User: The target is an iron-sulfur cluster assembly accessory protein from Candidatus Methanollivieraceae, or possibly one domain of it.

Target sequence: MVTVTNRAADEIKKILEEEGKEDRLLRIYLAEVDYNGPRYALKLEKGISEDDVKVERNGIGVVFERSLEIELKESQIDYIDDSCGSGFAVRDQNVGGCGYNCGSCGRC

Starting minibinder, 82 residues: SPLRFRFRFRDRGRSIRFERFAGPYTALVREDDDHITIFLAIKDPELRAEIEAEMRRFLAEHGYDVEFYERRGRYYARIRRR

Here is the predicted structure of the unmutated complex.
């Protein structure tokens, strides 16, 4: 099932608290499909629809379209803080440290 | 490989999409009634300046103004319709 790391959850909670938006949910959505497969993105929003699945992970309400449930089953939302940058990532836990491709983990 | 930064938002039925540089990061987007806020995952000041210039040009072409700011160690872009 989709997971949210402690670090990612902490960062999201800080962002929501600072802006007074604690009622927002973390949506995972399909932003693009290219030669390397699907690319997911994240946004904070209020509502859900009947076509959504909602789960709670690490204190964060996570939502996504029902059609994505199988594809996101092994996905992890993480917050990476390294010398190149810091920010959120959606990666596949089954592909070692490299998510959907080596470029995602910076090893290529 | 340089960092990839991308985001997408909708405005009155239009879908606006921006992508530069590839990497493991995805932007966190927050849509509000009158503006969009985007968390930027970029530490290098020279790369920040390059991204800001590219975003400003791109958004201006689509009728948006953008303001960049930092708050509590996090770097943001705030996008509004002109």
């Amino acid at each position: 099932m989709v997971t949210v790391t402690n670090r990612a959850a902490d960062e999201i909670k800080k962002i929501l608290e600072e802006e007074g938006k604690e009622d927002r949910l973390l949506r995972i959505y399909l932003a693009e499909v290219d030669y390397n497969g699907p690319r997911y993105a994240l946004k904070l929003e209020k509502g859900i629809s009947e076509d959504d699945v909602k789960v709670e992970r690490n204190g964060i309400g996570v939502v996504f379209e029902r059609s994505l449930e199988i594809e996101l089953k092994e996905s992890q939302i993480d917050y990476i803080d390294d010398s190149c940058g810091s920010g959120f990532a959606v990666r596949d836990q089954n592909v070692g440290g490299c998510g959907y491709n080596c470029g995602s983990c910076g090893r290529c | 490989s340089p960092l990839r930064f991308r985001f997408r938002f909708r405005d009155r039925g239009r879908s606006i999409r921006f992508e530069r540089f590839a990497g493991p990061y995805t932007a966190l987007v927050r849509e509000d009634d009158d503006h969009i806020t985007i968390f930027l995952a970029i530490k290098d000041p020279e790369l920040r300046a390059e991204i800001e210039a590219e975003m400003r040009r791109f958004l201006a072409e689509h009728g948006y103004d953008v303001e960049f700011y930092e708050r509590r160690g996090r770097y943001y872009a705030r996008i509004r319709r002109r």

What is the site like?

Reply: On the target, an exposed strand runs through L42, K43 and L44, near hydrophobic F88. Flanking it are an acidic helix carrying E11, E18 and E19, and a stretch from Y79 to G87. Binder V29 pairs with the strand through its backbone, L28 covers hydrophobic side chains, Y25 lies over target G85 to G87, and arginines face the helix. These structures are predictions, and every change in binding is computed from them rather than measured.

User: Call the best binder so far the parent. Would L3Q+G23L+E31R make it bind better or worse?

Reply: Worse, by prediction, so the starting design stays. Binder L3 originally touches target C84, G23 has no stable partner, and E31 forms a salt bridge with target K43. Arginine could repel that lysine, but the mutant cannot be placed reliably on the target, so its contacts are unknown.

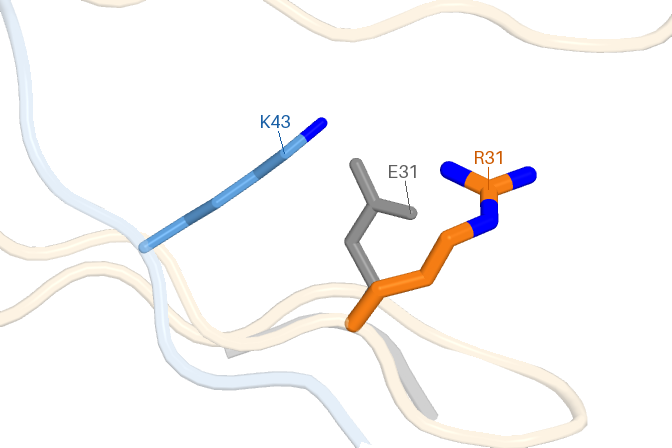
Binder E31R beside target K43, with the old side chain gray, the new one orange and target residues blue. Dashes in these pictures mark polar contacts in a single prediction; some don't hold up in repeat predictions, and the text doesn't count them.

User: With L3F+F39M, would the binder hold on more firmly?

Reply: Yes, more firmly in the model, and this becomes the parent. Binder position 3 trades target C84 for a glancing contact with R107. Flexible M39 rests against target Y79 and F88, as phenylalanine does, while binder A41 gains a backbone hydrogen bond with target S86. That bond may help, though neither substitution can be credited alone.

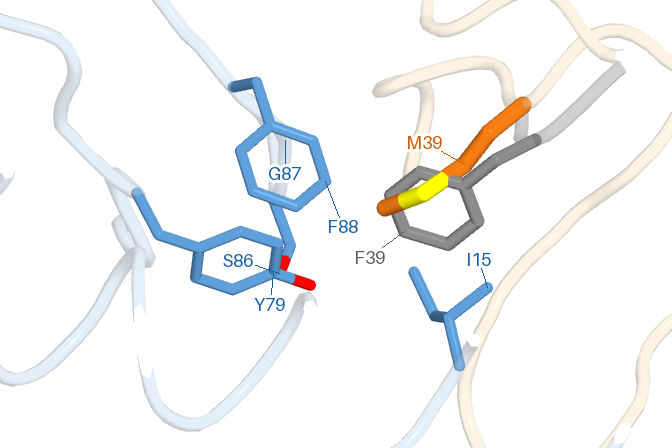
Binder F39M near target Y79, S86 and F88.

User: Is F9L+A41P+L47R affinity-enhancing, affinity-reducing or affinity-neutral?

Reply: It is predicted to enhance affinity and is carried forward. Binder positions 9 and 47 have no lasting target contact before or after. P41 keeps the backbone bond to target S86, and binder R74 settles against target E11, although binder R8 loses a bond to target Y29. Proline may steady its loop, but the contacts do not clearly explain the gain.

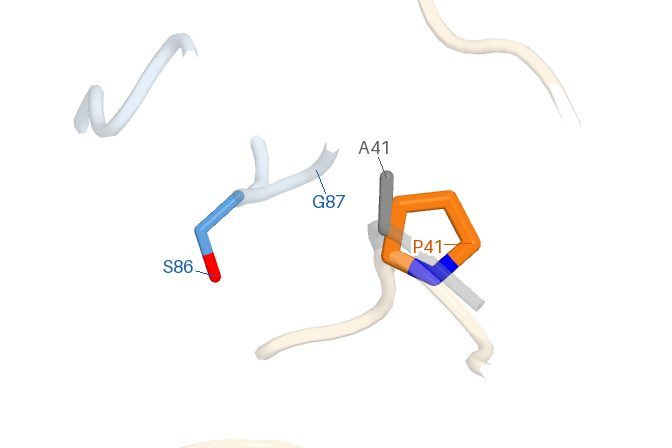
Binder A41P beside target S86 and G87.

User: Does F3L+E31L+Y76L weaken or strengthen the grip?

Reply: It weakens the modelled grip, so the parent stays. Binder L31 gains a backbone bond with target L44 but cannot keep glutamate's salt bridge to target K43. Position 3 is unengaged either way, and position 76 loses a faint touch on target I15. Bonds to the target backbone at Y40, L42 and S86 also vanish, so the cost may extend beyond the missing charge.

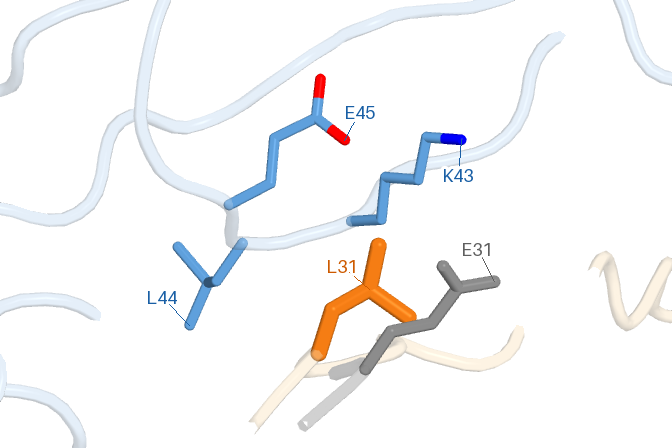
Binder E31L alongside target K43, L44 and E45.

User: Is R30I+M39Y+R72N an improvement over the parent?

Reply: Yes, a predicted improvement, and all three substitutions are kept. Binder Y39 retains contact with target Y79 and F88, reaches G87, and adds hydrogen bonds to Y79 and the S86 backbone. I30 gives up a salt bridge with target E19 and lies against K21 and L44. N72 replaces a salt bridge to target E18 with a hydrogen bond. Tyrosine's ring and hydroxyl plausibly suit its partly aromatic, partly polar surroundings, but its share is not isolated.

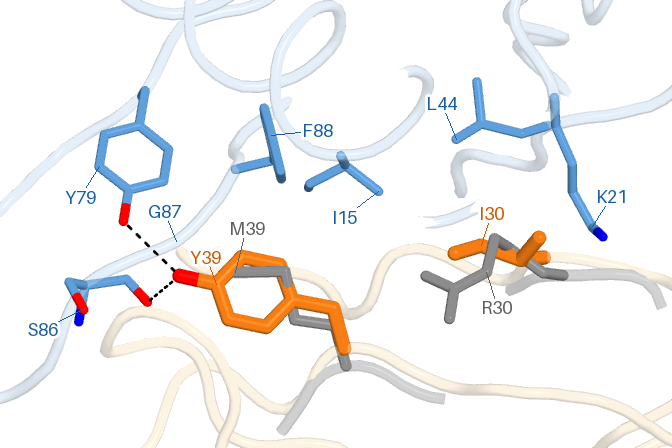
Binder M39Y+R30I among target K21, L44, Y79, S86 and F88.

User: Would A22P+Y39F+R47K make binding worse or better?

Reply: Neither, the model suggests, and the parent is retained. Binder F39 keeps the ring contacts with target Y79, G87 and F88 but loses tyrosine's hydrogen bonds. Positions 22 and 47 lose marginal contacts with target R107 and C108. The hydroxyl therefore looks dispensable in this combination.

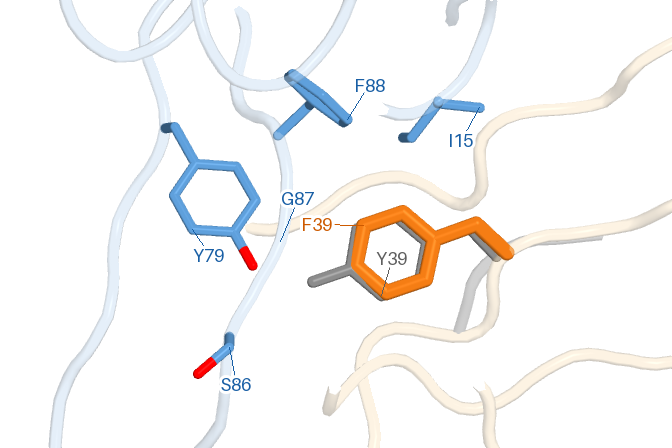
Binder Y39F near target Y79, S86, G87 and F88.

User: Would F18I+A27M+R74K give a firmer hold?

Reply: No, the expected hold is about as firm as before, so it is not adopted. Binder M27 adds contact with target A41 and a backbone bond with L42, while position 18 remains unengaged. K74 keeps arginine's contact with target I15 and salt bridge to E11, but loses the bridge to E18. Gains and losses may cancel, or each may be small.

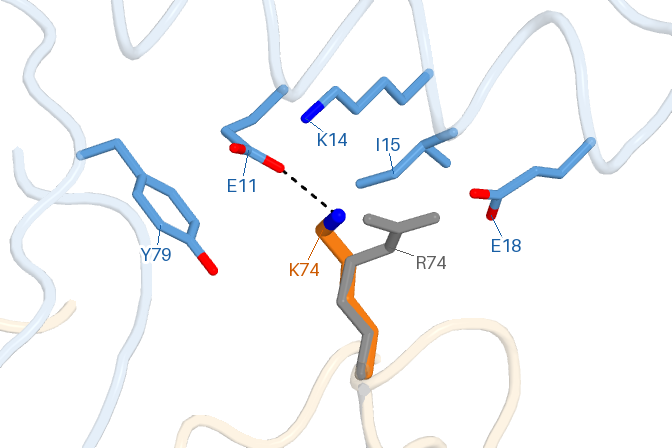
Binder R74K facing target E11, K14, I15 and E18.

User: How would you categorise Y25M+I30R+E31L?

Reply: As affinity-reducing in the prediction, so it is dropped. Binder M25 still covers target I80 and G85 to G87, but lacks tyrosine's hydrogen bonds to D82 and the G85 backbone. R30 restores the salt bridge with target E19, while L31 again trades the one with target K43 for a backbone bond to L44. Binder Y39 also loses its hydrogen bonds. Lost polar pairing is a plausible cause, spread over several positions.

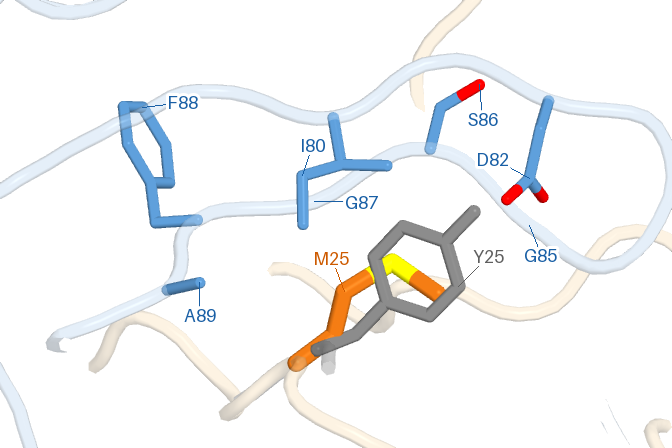
Binder Y25M beside target I80, D82 and G85 to G87.

User: Does E19Q+R20N+P41Q strengthen the grip or weaken it?

Reply: It is predicted to weaken it, and the parent stands. Binder Q19 removes a negative charge near target E32, but N20 loses arginine's contact with target R39. Q41 sits closer to target S86 and G87 than proline does, while binder P24, Y39 and K43 each lose contact in that region. Replacing proline may unsettle these neighbours.

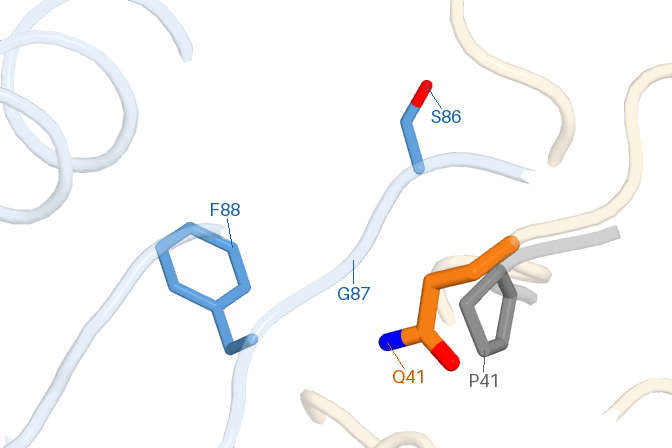
Binder P41Q next to target S86, G87 and F88.

User: Does R17M+R20I+Y76F improve on the parent?

Reply: No, its computed binding is on par, and it is not kept. Binder position 17 exchanges a salt bridge with target E32 for methionine contact with Y29. I20 leaves target R39, which binder F21 now meets, perhaps compensating. Position 76 loses only slight contacts with target I15 and E18.

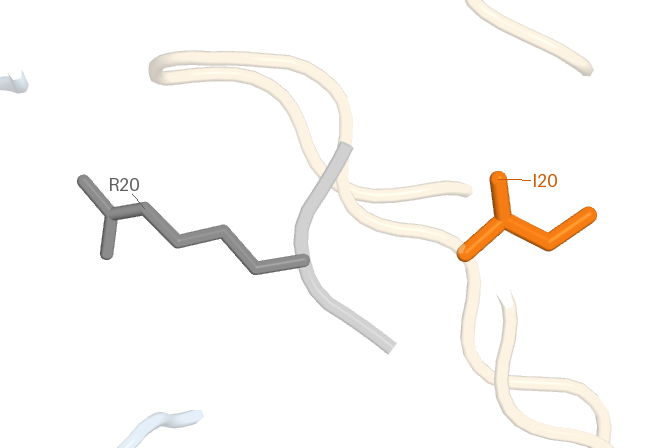
Binder R20I, with the old binder overlaid on the new pose and no target residue close enough to draw.

User: Would the binder do better or worse with Y25N+V29A+R74I?

Reply: Far worse, by prediction, so the parent stays. Short N25 keeps only target G87 from tyrosine's broad footprint and loses the hydrogen bonds. Binder A29 preserves the backbone pairing but no longer touches target K43. Uncharged I74 forfeits the salt bridges with target E11 and E18, along with the I15 contact. Weakening several parts of the interface together probably explains the large drop.

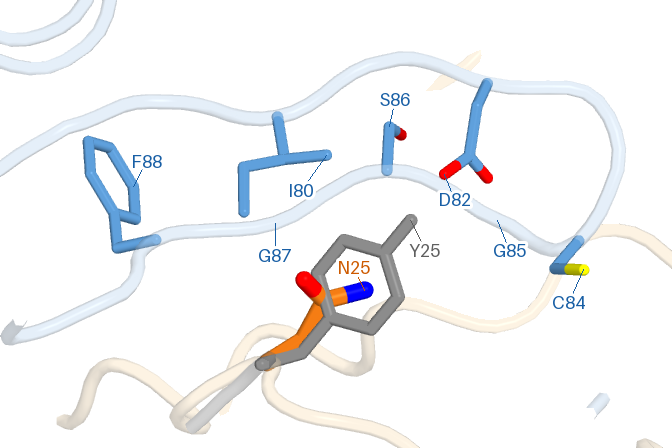
Binder Y25N near target I80, D82 and C84 to F88.

User: Would G23N+P24L+Y39W hold the target more firmly?

Reply: No, much less firmly in the model, and it is discarded. Binder N23, like glycine, finds no stable partner, while L24 loses target I80 and only grazes S104 and R107. W39 keeps the ring contacts and reaches target I15 but loses tyrosine's hydrogen bonds. Binder K43 also lets go of target D82, G85 and S86. Since phenylalanine is tolerated at 39 without those bonds, likelier causes are tryptophan's bulk or a reshaped glycine-proline loop.

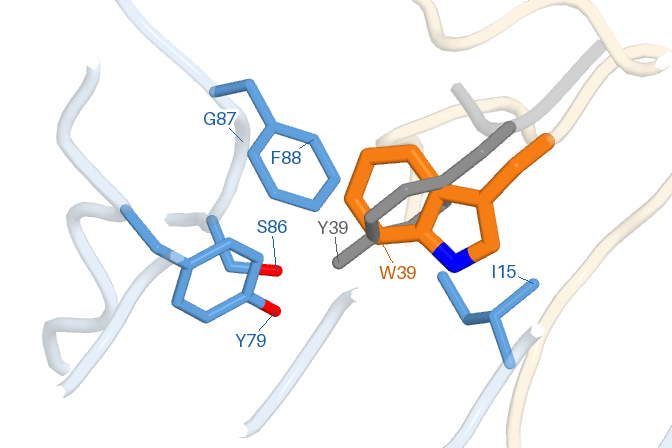
Binder Y39W among target I15, Y79, G87 and F88.

User: Which affinity category fits R17N+A22S+Y69H?

Reply: Affinity-neutral, as computed, leaving the parent in place. Binder N17 loses the salt bridge to target E32, and positions 22 and 69 lose faint contacts with target R107 and E19. Binder Y39 gains a hydrogen bond to target E19, while binder E31 loses its bridge to target K43. That bridge can apparently be spared when other contacts shift.

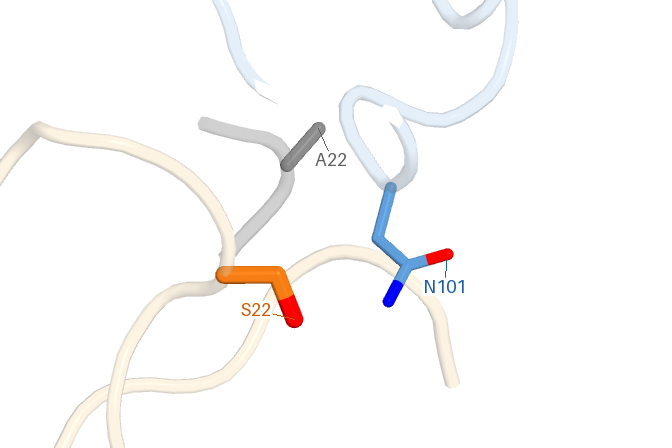
Binder A22S near target N101, with the old binder overlaid on the new pose.

User: Does R17E+I36V loosen or tighten the grip?

Reply: Neither; the predicted grip is essentially unchanged, and the parent continues. Reversing the charge at binder position 17 removes its salt bridge with target E32, and position 36 has no consistent target contact either way. This loop salt bridge seems to contribute little.

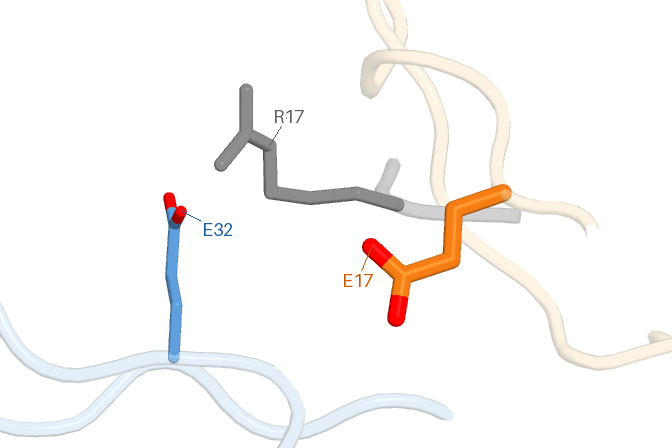
Binder R17E near target E32.

User: Is Y25W+R74H a step forward?

Reply: No, it is modelled as level with the parent, which stays. Binder W25 covers target G85 to G87 as tyrosine does, replacing the old hydrogen bonds with one to the I80 backbone. H74 still touches target I15 and meets E11 and E18 through hydrogen bonds instead of salt bridges. Each replacement seems to preserve the useful chemistry: a broad ring at 25 and a polar partner for the acids at 74.

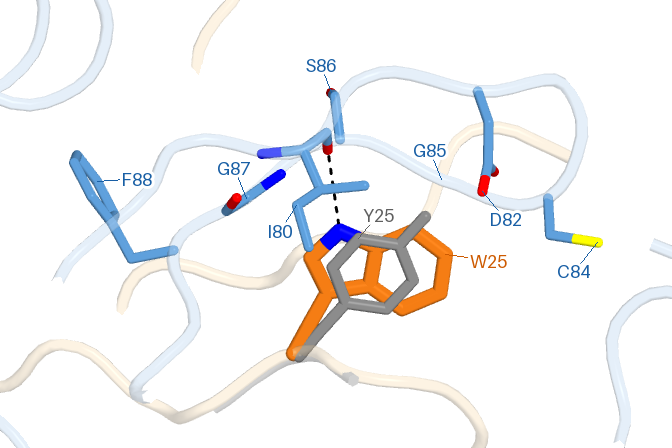
Binder Y25W beside target I80, D82 and C84 to F88.

User: Would Y39L+R78M leave binding better or worse?

Reply: Neither, according to the prediction, so it is not carried forward. Binder L39 keeps only target F88 among tyrosine's partners, and M78 loses a salt bridge with target E19. Meanwhile binder T26 gains a bond to the target Y40 backbone, and L28 reaches target I12. These may compensate, or modest hydrophobic contact at 39 may suffice.

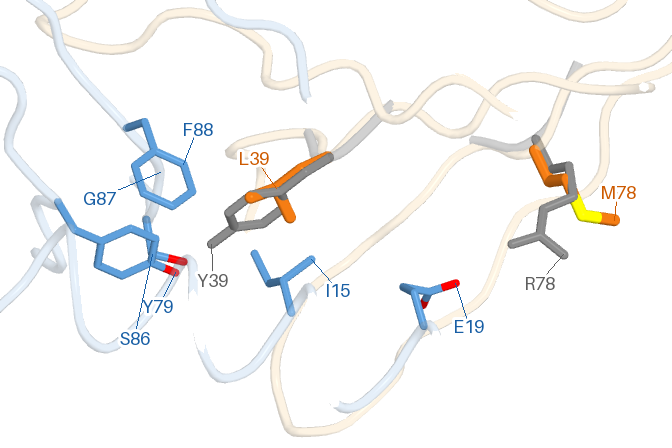
Binder Y39L+R78M near target E19, Y79 and F88.

User: With R17I+L28M+P41N, would the hold be firmer?

Reply: No, it is expected to be less firm, and the parent remains. Binder M28 keeps leucine's contacts and adds target I12 and L26, while I17 loses the apparently dispensable bridge to target E32. N41 only skims target G85 to G87, much like proline, but binder Y39 and K43 lose contacts there. This echoes the mutant containing P41Q, although a poorer fit of methionine cannot be excluded.

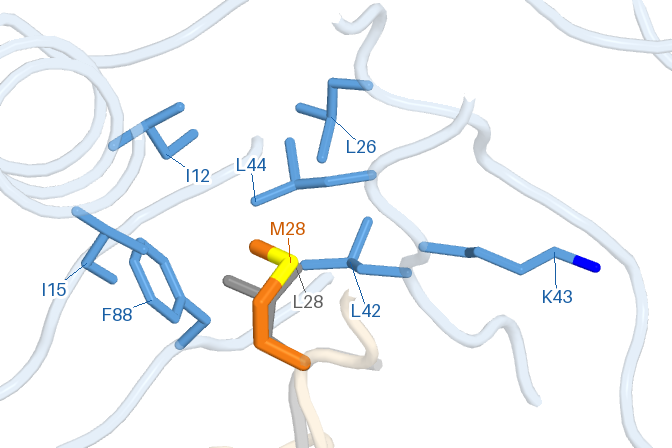
Binder L28M among target I12, L26, L42, L44 and F88.

User: Is R20E+P24H+D32E enhancing, reducing or neutral for affinity?

Reply: Enhancing, by prediction, and it becomes the parent. Binder H24 trades proline's contact with target I80 for a hydrogen bond to D82 and contact with C84. E20 only brushes target R39, where arginine lies closer, and binder E32 keeps the salt bridge to target K21 but not R24. Binder E19 gains a hydrogen bond to target Y29 and contacts with A31 and A41. The new bonds and the removal of a positive charge beside target R39 may all contribute.

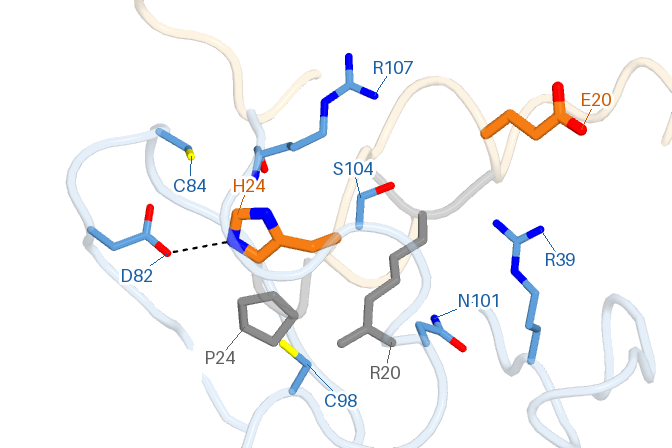
Binder P24H+R20E near target R39, D82 and C84.

User: Which design is best overall?

Reply: That mutant, which has a confidently modelled interface and is predicted to bind far better than the start. It carries L3F+F9L+R20E+P24H+R30I+D32E+F39Y+A41P+L47R+R72N.

Final sequence: SPFRFRFRLRDRGRSIRFEEFAGHYTALVIEEDDHITIYLPIKDPERRAEIEAEMRRFLAEHGYDVEFYERNGRYYARIRRR

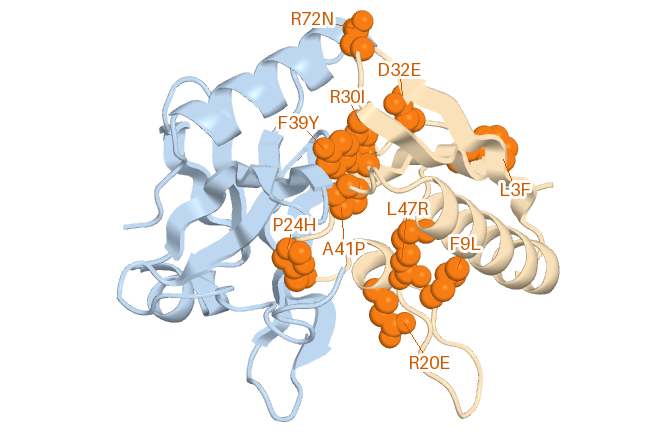
The final complex, with the target pale blue, the binder pale orange and side chains that differ from the start as orange spheres.

User: What does this target want from a binder?

Reply: The predictions favor backbone pairing from binder positions 26 to 31 with target F88, L42 and L44, with hydrophobic L28 among their side chains. They favor a hydrogen-bonding aromatic at 25, tyrosine or tryptophan, over target G85 to G87, and proline at 41 nearby. Position 74 suits a hydrogen-bond donor facing the acidic helix, whether arginine, lysine or histidine. Position 39 suits a hydrophobic side chain against target F88, with tyrosine, phenylalanine and leucine faring similarly. The best design also keeps glutamate at 31 and offers histidine at 24 to target D82.

The predictions disfavor mutants that replace binder G23, E31 or P41, remove the ring at 25, or put tryptophan at 39 or isoleucine at 74. Because substitutions come in groups, these are inferences, strongest where different mutants agree.